# Replacements in a nanobody modelled against a PilZ domain-containing protein

The target was a PilZ domain-containing protein from *Qipengyuania*, possibly a single domain of it.

Target sequence: MTLQQRTFDRAASNLVIDCIVLRRRERAILCDISASGCRMELFDGFVQLGSTIIFELDERLAFAGEVVWTRGGEAGVQFTKPLPASIMTALEM

Starting nanobody binder (VHH), numbered sequentially along the chain: DVQLQESGGGLVQAGGSLRLSCAASGSILSLELMGWWRQAPGKEREFVARILDNGRIRLADSVKGRFTISIDSAENTLALQMNRLKPEDTAVYYCFAYRGRNYWGQGTQVTVSS

Backbone model:
């Protein structure tokens, strides 16, 4: 099984990840993750349409996106650029 | 390590109800997130429901109004109450949990006949 193939197959995974929203650190749940975007929900609170979100895997790995829709506490996020393979591999865990 | 064991699957007629349970090793209240996914033959695994340690619940659109997720802390189990079942609900249902990483149960078969 290749890393690229497993990365694409993980789009339905639940992932808990730290993120920064309006300079506040929050925990978020990501699902339906692809190279271009995801669905998300904060553990506490809501994000607003157009917000920039920085997702942090650890101290050195981060990626960013913009909220492009919201619905019932859930949000759709479009990443600012396609996620590199290193990040997709880390998210497959 | 968290070990998860599903139970309560079976064969049920359309329109019927079924209750799934998931027993967790250790305290279920120490888990940050628990939930249910399902997989029908030949399809991708599909999100069904999840509950957070702060009590917030999310259900897939396809099951809203029919399924209810809950935690029984006294029995240390996660439950999925499934009402008004449809043939398209037929799948293997997996319990999952998160604490530092994802944990998955072995799955329990739910079959809904017409």
């Amino acid at each position: 099984m290749t890393l690229q193939q497993r990365t694409f197959d993980r789009a339905a995974s639940n992932l808990v990840i730290d993120c920064i929203v309006l300079r506040r650190r929050e925990r978020a749940i990501l699902c339906d993750i692809s190279a271009s975007g995801c669905r998300m929900e904060l553990f506490d609170g809501f994000v607003q349409l157009g917000s920039t979100i920085i997702f942090e895997l650890d101290e050195r790995l981060a990626f960013a996106g913009e909220v492009v829709w919201t619905r019932g506490g859930e949000a759709g996020v479009q990443f600012t650029k396609p996620l590199p393979a290193s990040i997709m591999t880390a998210l497959e865990m | 390590d968290v070990q998860l064991q599903e139970s309560g699957g079976g064969l049920v007629q359309a329109g019927g109800s079924l209750r799934l349970s998931c027993a967790a090793s250790g305290s279920i209240l120490s888990l940050e997130l628990m939930g249910w996914w399902r997989q029908a033959p030949g399809k991708e695994r599909e999100f069904v429901a999840r509950i957070l340690d702060n009590g917030r619940i999310r259900l897939a659109d396809s099951v809203k109004g029919r399924f209810t997720i809950s935690i029984d802390s006294a029995e240390n189990t996660l439950a999925l109450q499934m009402n008004r079942l449809k043939p398209e609900d037929t799948a293997v249902y997996y319990c999952f949990a998160y604490r530092g990483r994802n944990y998955w149960g072995q799955g329990t078969q739910v079959t809904v006949s017409s």

All structures were computed, and every statement about binding is a prediction from a modelled interface rather than a measurement.

## Step 1: Arg50Glu

For the Arg50Glu variant, predicted affinity fell relative to the starting design. Binder Arg50, in CDR2, had rested against target Ile29 and formed a salt bridge with target Glu41, both in strands. The variant could not be placed reliably, probably because the charge reversal set one carboxylate against another.

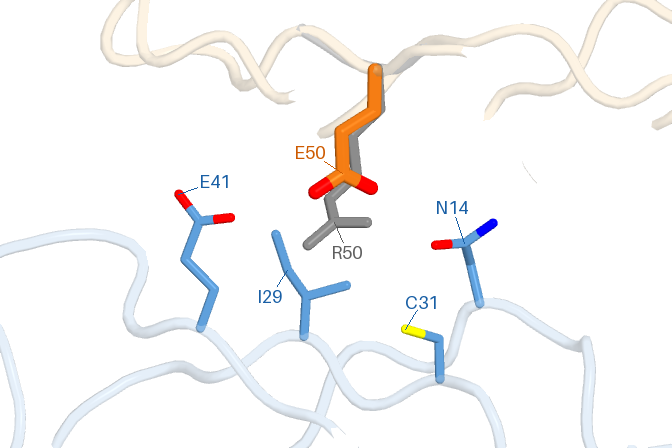
Arg50Glu laid onto the earlier pose near target Ile29 and Glu41, with the old side chain gray, the new one orange and target residues blue. Dashes in these pictures mark polar contacts in a single prediction; the text goes by what most predictions agree on, which may be fewer bonds.

## Step 2: Leu33Met

The replacement Leu33Met was made in CDR1, and the predicted outcome for binding was an improvement. Both side chains lay against target Ile29, so the contacts did not explain the gain, although flexible methionine may have fitted that nonpolar surface more easily. This variant became the running best.

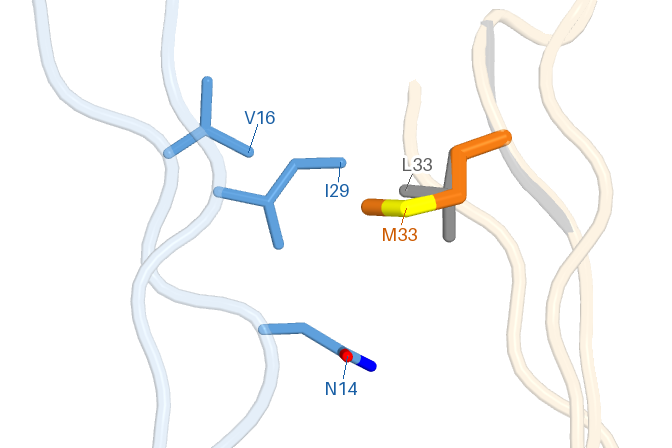
Leu33Met near target Asn14, Val16 and Ile29, with the old binder laid onto the new pose.

## Step 3: Arg50Tyr + Arg56Thr + Asn102Gly

Arg50Tyr + Arg56Thr + Asn102Gly was expected to come out far behind the running best. Both CDR2 arginines had paired with target Glu41, and Arg56 had also touched target Phe46 and hydrogen-bonded to the backbone of Leu42 and Gly45. Binder Asn102, in CDR3, had bonded to the backbone of target Asn14. No dependable pose emerged, and the loss could not be assigned to any one replacement.

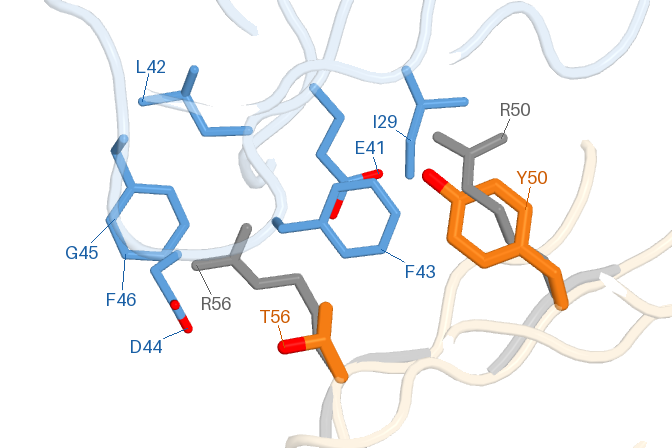
Arg50Tyr and Arg56Thr laid onto the earlier pose near target Ile29, Glu41 and Leu42.

## Step 4: Asn102Asp

For Asn102Asp, computed affinity fell sharply relative to the running best, and the binding geometry became uncertain. Aspartate has nearly the shape of asparagine but carries a negative charge and lacks the amide hydrogens. It may therefore have been unable to keep the hydrogen bond to the backbone of target Asn14.

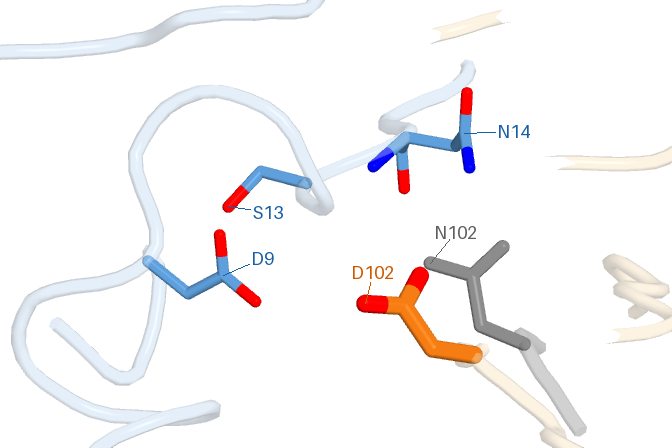
Asn102Asp near target Asp9, Ser13 and Asn14.

## Step 5: Arg58Tyr

Arg58Tyr was introduced in CDR2, and the modelled result was a large decline in binding. Arg58 had formed a salt bridge with target Glu41, hydrogen-bonded to the backbone of Gly72 and lain along Glu74. The variant had no reliable placement, suggesting that a neutral, rigid ring was a poor substitute for a long cation in this acidic patch.

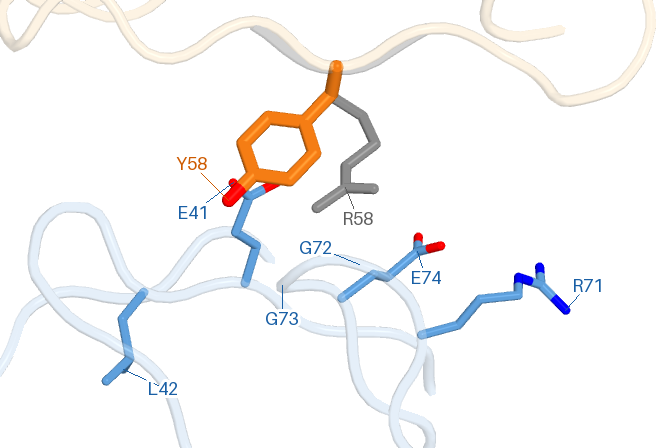
Arg58Tyr laid onto the earlier pose near target Glu41, Gly72 and Glu74.

## Step 6: Arg50Ala + Arg56Ser + Tyr98Phe

Arg50Ala + Arg56Ser + Tyr98Phe was predicted to finish well behind the running best. Small neutral residues replaced arginines that had paired with target Glu41, while CDR3 position 98, which had touched target Val16, lost its hydroxyl. The model gave no trustworthy arrangement. Loss of positive charge was a plausible cause, but no replacement was isolated.

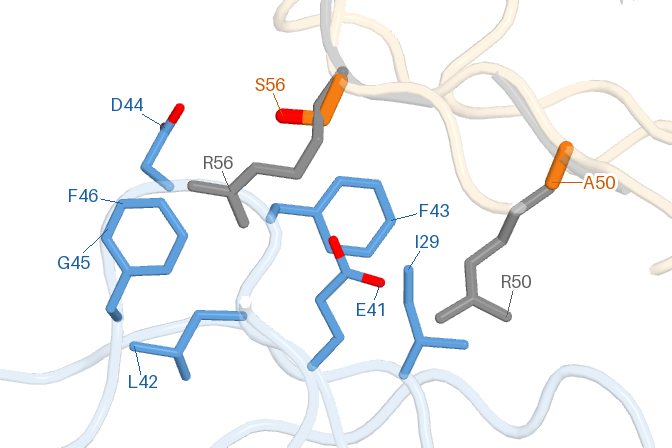
Arg56Ser and Arg50Ala laid onto the earlier pose near target Ile29, Glu41 and Leu42.

## Step 7: Asn102Glu

With Asn102Glu, predicted affinity dropped below that of the running best. The pose shifted, and the longer side chain exchanged the backbone bond at target Asn14 for a salt bridge with target Arg10. That pairing may explain why glutamate cost less than aspartate, though neither acid matched the neutral amide.

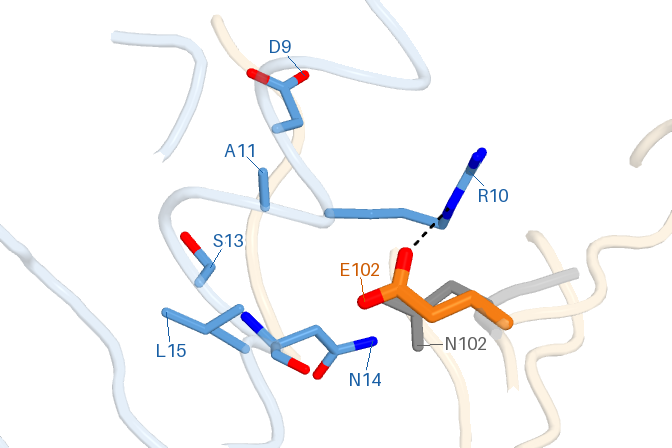
Asn102Glu near target Arg10, Ser13 and Asn14.

## Step 8: Glu32Ser + Arg56Tyr + Tyr98Lys

The binder received Glu32Ser + Arg56Tyr + Tyr98Lys, and the computed outcome was a steep decline. The replacements removed the CDR1 charge that had paired with target Arg27, removed a partner of target Glu41, and put a charged residue where a ring had met target Val16. The complex could not be modelled with confidence, and any of these changes could have contributed.

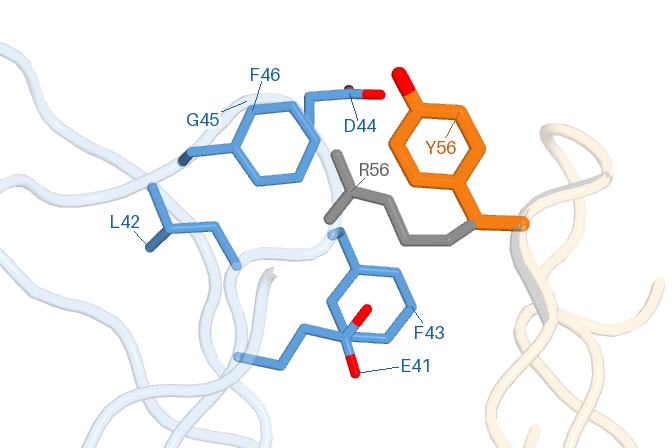
Arg56Tyr laid onto the earlier pose near target Glu41, Leu42 and Phe46.

## Step 9: Arg56His

Arg56His was expected to come out about level with the running best. Histidine gave up the salt bridge to target Glu41 and the other arginine contacts, instead hydrogen-bonding to the backbone of target Phe43 and leaning against Asp44. This salt bridge thus appeared dispensable when another loop contact took its place and binder Arg50 and Arg58 remained. The replacement was not carried forward.

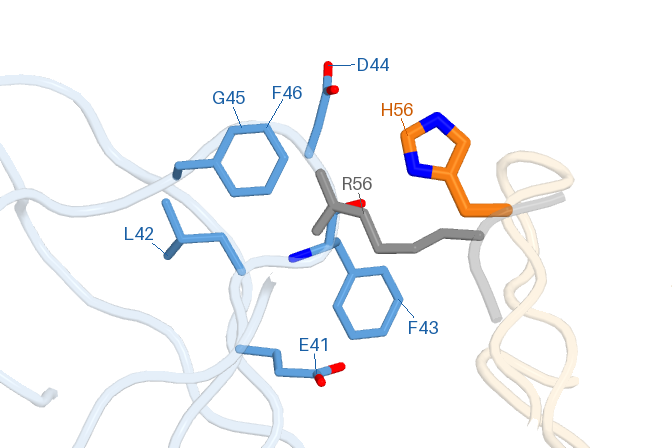
Arg56His near target Glu41, Phe43 and Asp44.

## Step 10: Leu52Lys

For Leu52Lys, modelled affinity fell relative to the running best. This CDR2 leucine had sat against target Ile29 and Phe43. Lysine still touched Phe43 and bonded to its backbone, but left Ile29 as the pose shifted.

Binder Glu32 gained contact with target Phe43, and binder Trp37 and Phe96 with target Leu15. However, binder Asn54 lost its bond to the target Phe43 backbone, and binder Arg56 lost its links to target Glu41 and Leu42. A charge at this nonpolar spot seemed to unseat its CDR2 neighbours.

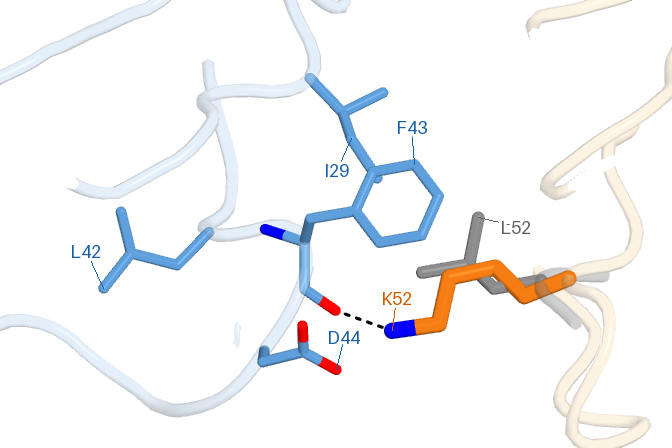
Leu52Lys near target Ile29, Phe43 and Asp44.

## Step 11: Glu32Asp

Glu32Asp was made in CDR1, and binding was predicted to decline. The salt bridge with target Arg27 persisted, and binder Met33 gained contact with target Val16, so the contacts did not account for the result. The shorter acid may have reached its partner with less favourable geometry.

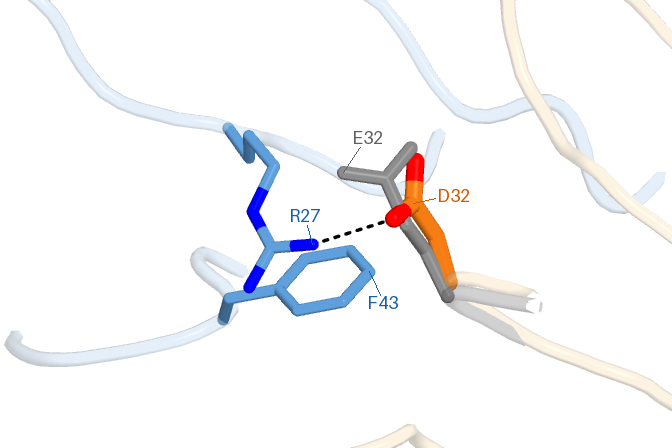
Glu32Asp near target Arg27 and Phe43, with the old binder laid onto the new pose.

## Step 12: Met33Trp

Met33Trp was expected to fall far short of the running best. Methionine had lain against target Ile29, whereas the tryptophan variant found no convincing pose. Since leucine and methionine both fitted here, the rigid indole was probably too bulky.

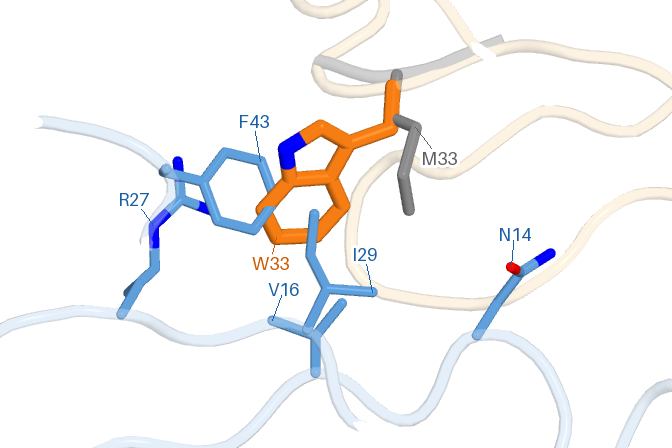
Met33Trp laid onto the earlier pose near target Val16, Arg27 and Ile29.

## Step 13: Glu32Tyr + Arg58Lys + Asn102Thr

For Glu32Tyr + Arg58Lys + Asn102Thr, predicted affinity fell far below that of the running best. The original residues had engaged target Arg27, Glu41 and Asn14, respectively, and the variant's placement was unresolved. Lysine kept the charge at position 58 without arginine's broad hydrogen-bonding group, but its own effect could not be separated from the others.

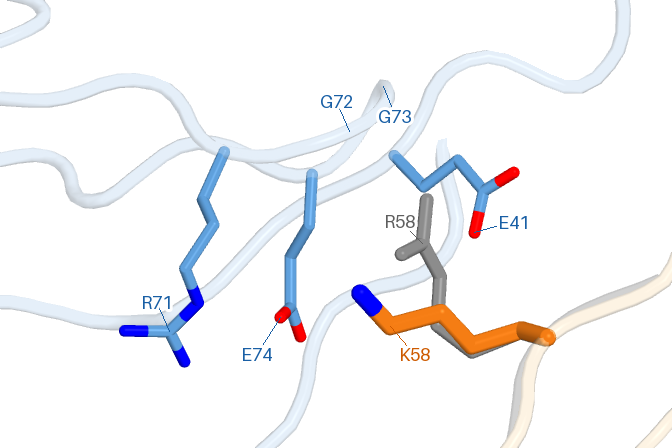
Arg58Lys laid onto the earlier pose near target Glu41, Gly72 and Glu74.

## Step 14: Glu32Gly + Arg58Tyr + Phe96Trp

Glu32Gly + Arg58Tyr + Phe96Trp was introduced, and the modelled outcome was a large loss of binding. The charged partners of target Arg27 and Glu41 at positions 32 and 58 were removed, and the CDR3 ring beside target Asn14 was enlarged. No credible pose resulted. Arg58Tyr had been similarly damaging alone, so little could be inferred about the other replacements.

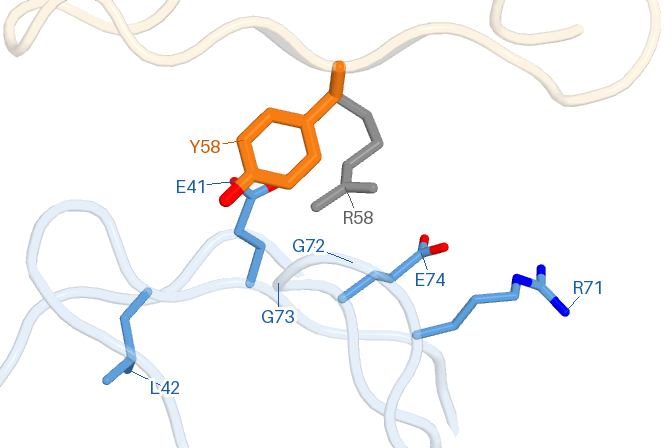
Arg58Tyr laid onto the earlier pose near target Glu41, Arg71, Gly72 and Glu74.

## Step 15: Phe96Glu

Phe96Glu was predicted to come out far ahead of the running best. Phenylalanine had merely rested against target Asn14, whereas glutamate kept that contact and hydrogen-bonded to both its backbone and its side chain. Binder Arg50 also gained a bond to target Asn14, and framework Arg45 gained one to the backbone of target Ala12, although binder Met33 lost touch with target Ile29.

The gain probably came from giving a polar target loop hydrogen-bond acceptors that an aromatic ring could not offer. This variant, which retained Met33, became the running best.

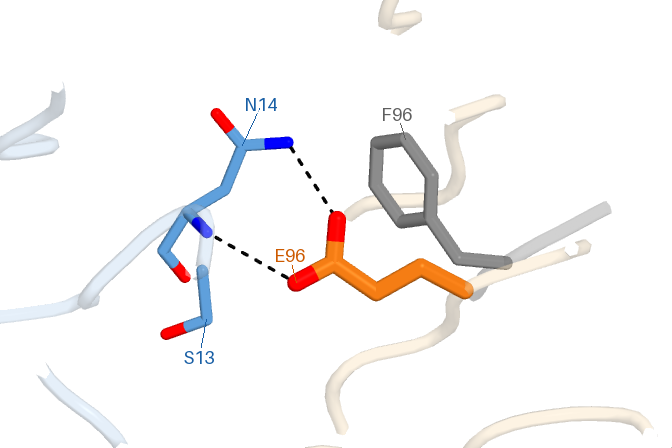
Phe96Glu near target Ser13 and Asn14.

## Step 16: Met33Leu + Asn54Glu + Arg101Lys

For Met33Leu + Asn54Glu + Arg101Lys, computed affinity rose relative to the running best. The restored Leu33 touched target Ile29 as well as Asn14, where methionine had by then reached only Asn14. In CDR2, Glu54 only grazed target Phe43, giving up the asparagine's bonds to the Phe43 backbone and Asp44. In CDR3, Arg101 had brushed target Thr2, and lysine made no lasting contact.

Elsewhere, binder Arg45 gained a bond to the backbone of target Asp9, binder Arg56 lost its bond to target Gly45, and framework Lys64 approached the like-charged target Arg71. With such mixed changes, no single replacement could be credited, and all three were carried forward.

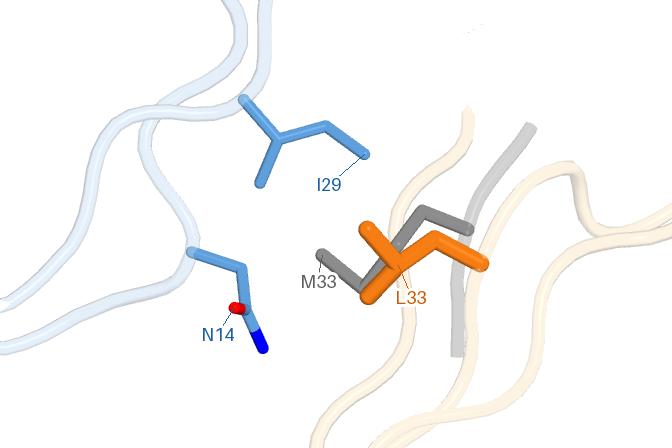
Met33Leu near target Asn14 and Ile29.

## Step 17: Arg58Tyr

Arg58Tyr was made in the updated running best, and the predicted outcome was a severe decline. Arginine had still engaged target Glu41, Gly72 and Glu74, and the variant again lacked a reliable pose. The added bonds around target Asn14 apparently could not compensate.

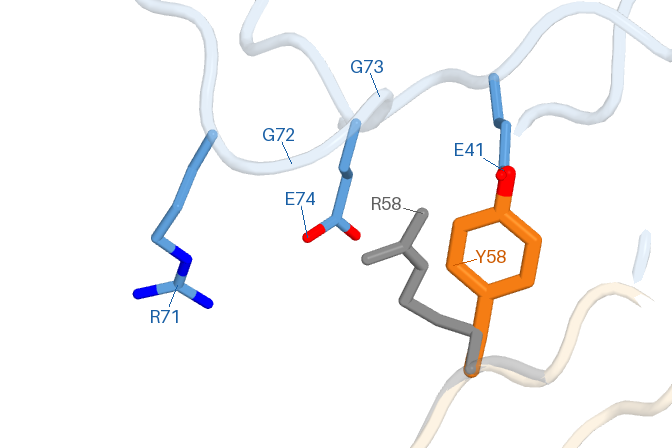
Arg58Tyr laid onto the earlier pose near target Glu41, Gly72, Gly73 and Glu74.

## Step 18: Leu52Phe + Arg56Ser + Tyr98Ile

Leu52Phe + Arg56Ser + Tyr98Ile was expected to trail the running best by a wide margin. Position 52 became bulkier beside target Ile29 and Phe43, and position 98 lost its ring beside target Val16. Serine replaced an arginine that had reached target Glu41 and the backbone of Leu42 and Phe43. The pose was indeterminate, and the individual effects remained unknown.

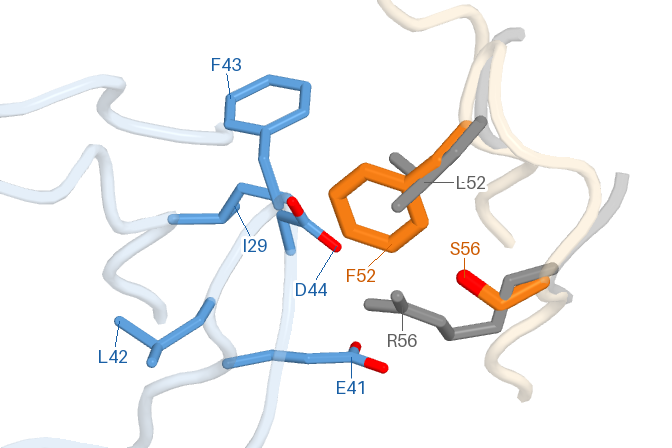
Arg56Ser and Leu52Phe laid onto the earlier pose near target Ile29, Glu41 and Phe43.

## Overall best design

The best design came from step 16 and differed from the start by Asn54Glu + Phe96Glu + Arg101Lys. It was predicted to bind far better than the start, with a confidently modelled interface.

Final sequence: DVQLQESGGGLVQAGGSLRLSCAASGSILSLELMGWWRQAPGKEREFVARILDEGRIRLADSVKGRFTISIDSAENTLALQMNRLKPEDTAVYYCEAYRGKNYWGQGTQVTVSS

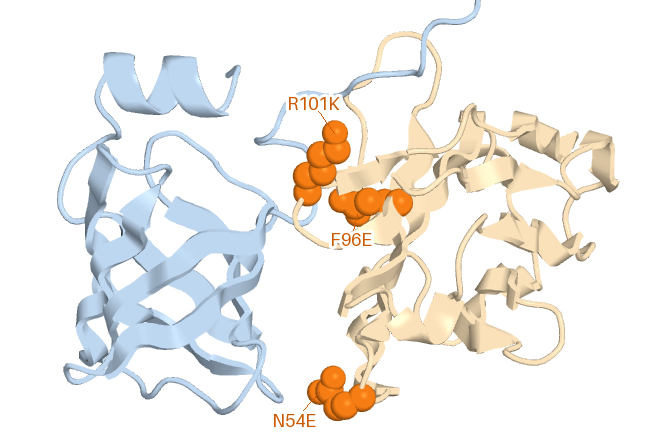
The whole final complex, with the target pale blue, the binder pale orange and side chains that differ from the start as orange spheres.

## What the predictions favoured

The predictions favoured hydrogen-bonding partners for target Asn14: glutamate at binder position 96, the largest single gain, and asparagine at 102. Target Glu41 was best served by arginines at binder positions 50 and 58, while position 56 accepted histidine as well as arginine. Target Arg27 was better matched by glutamate than by aspartate at binder position 32.

Around target Ile29 and Phe43, the models preferred medium-sized nonpolar side chains: leucine at binder position 52 and leucine or methionine at 33, depending on context. Binder Tyr98 covered target Val16 but was never varied alone. Framework contacts, also untested, included binder Trp37, Arg45, Tyr94 and Trp104 along the target loop from Arg6 to Asn14, and binder Asp61 paired with target Arg71.

The predictions argued against an acid at binder position 50 or 102, tyrosine at 58, lysine at 52 and tryptophan at 33. Every combination that altered an arginine facing target Glu41 was also predicted to bind far worse.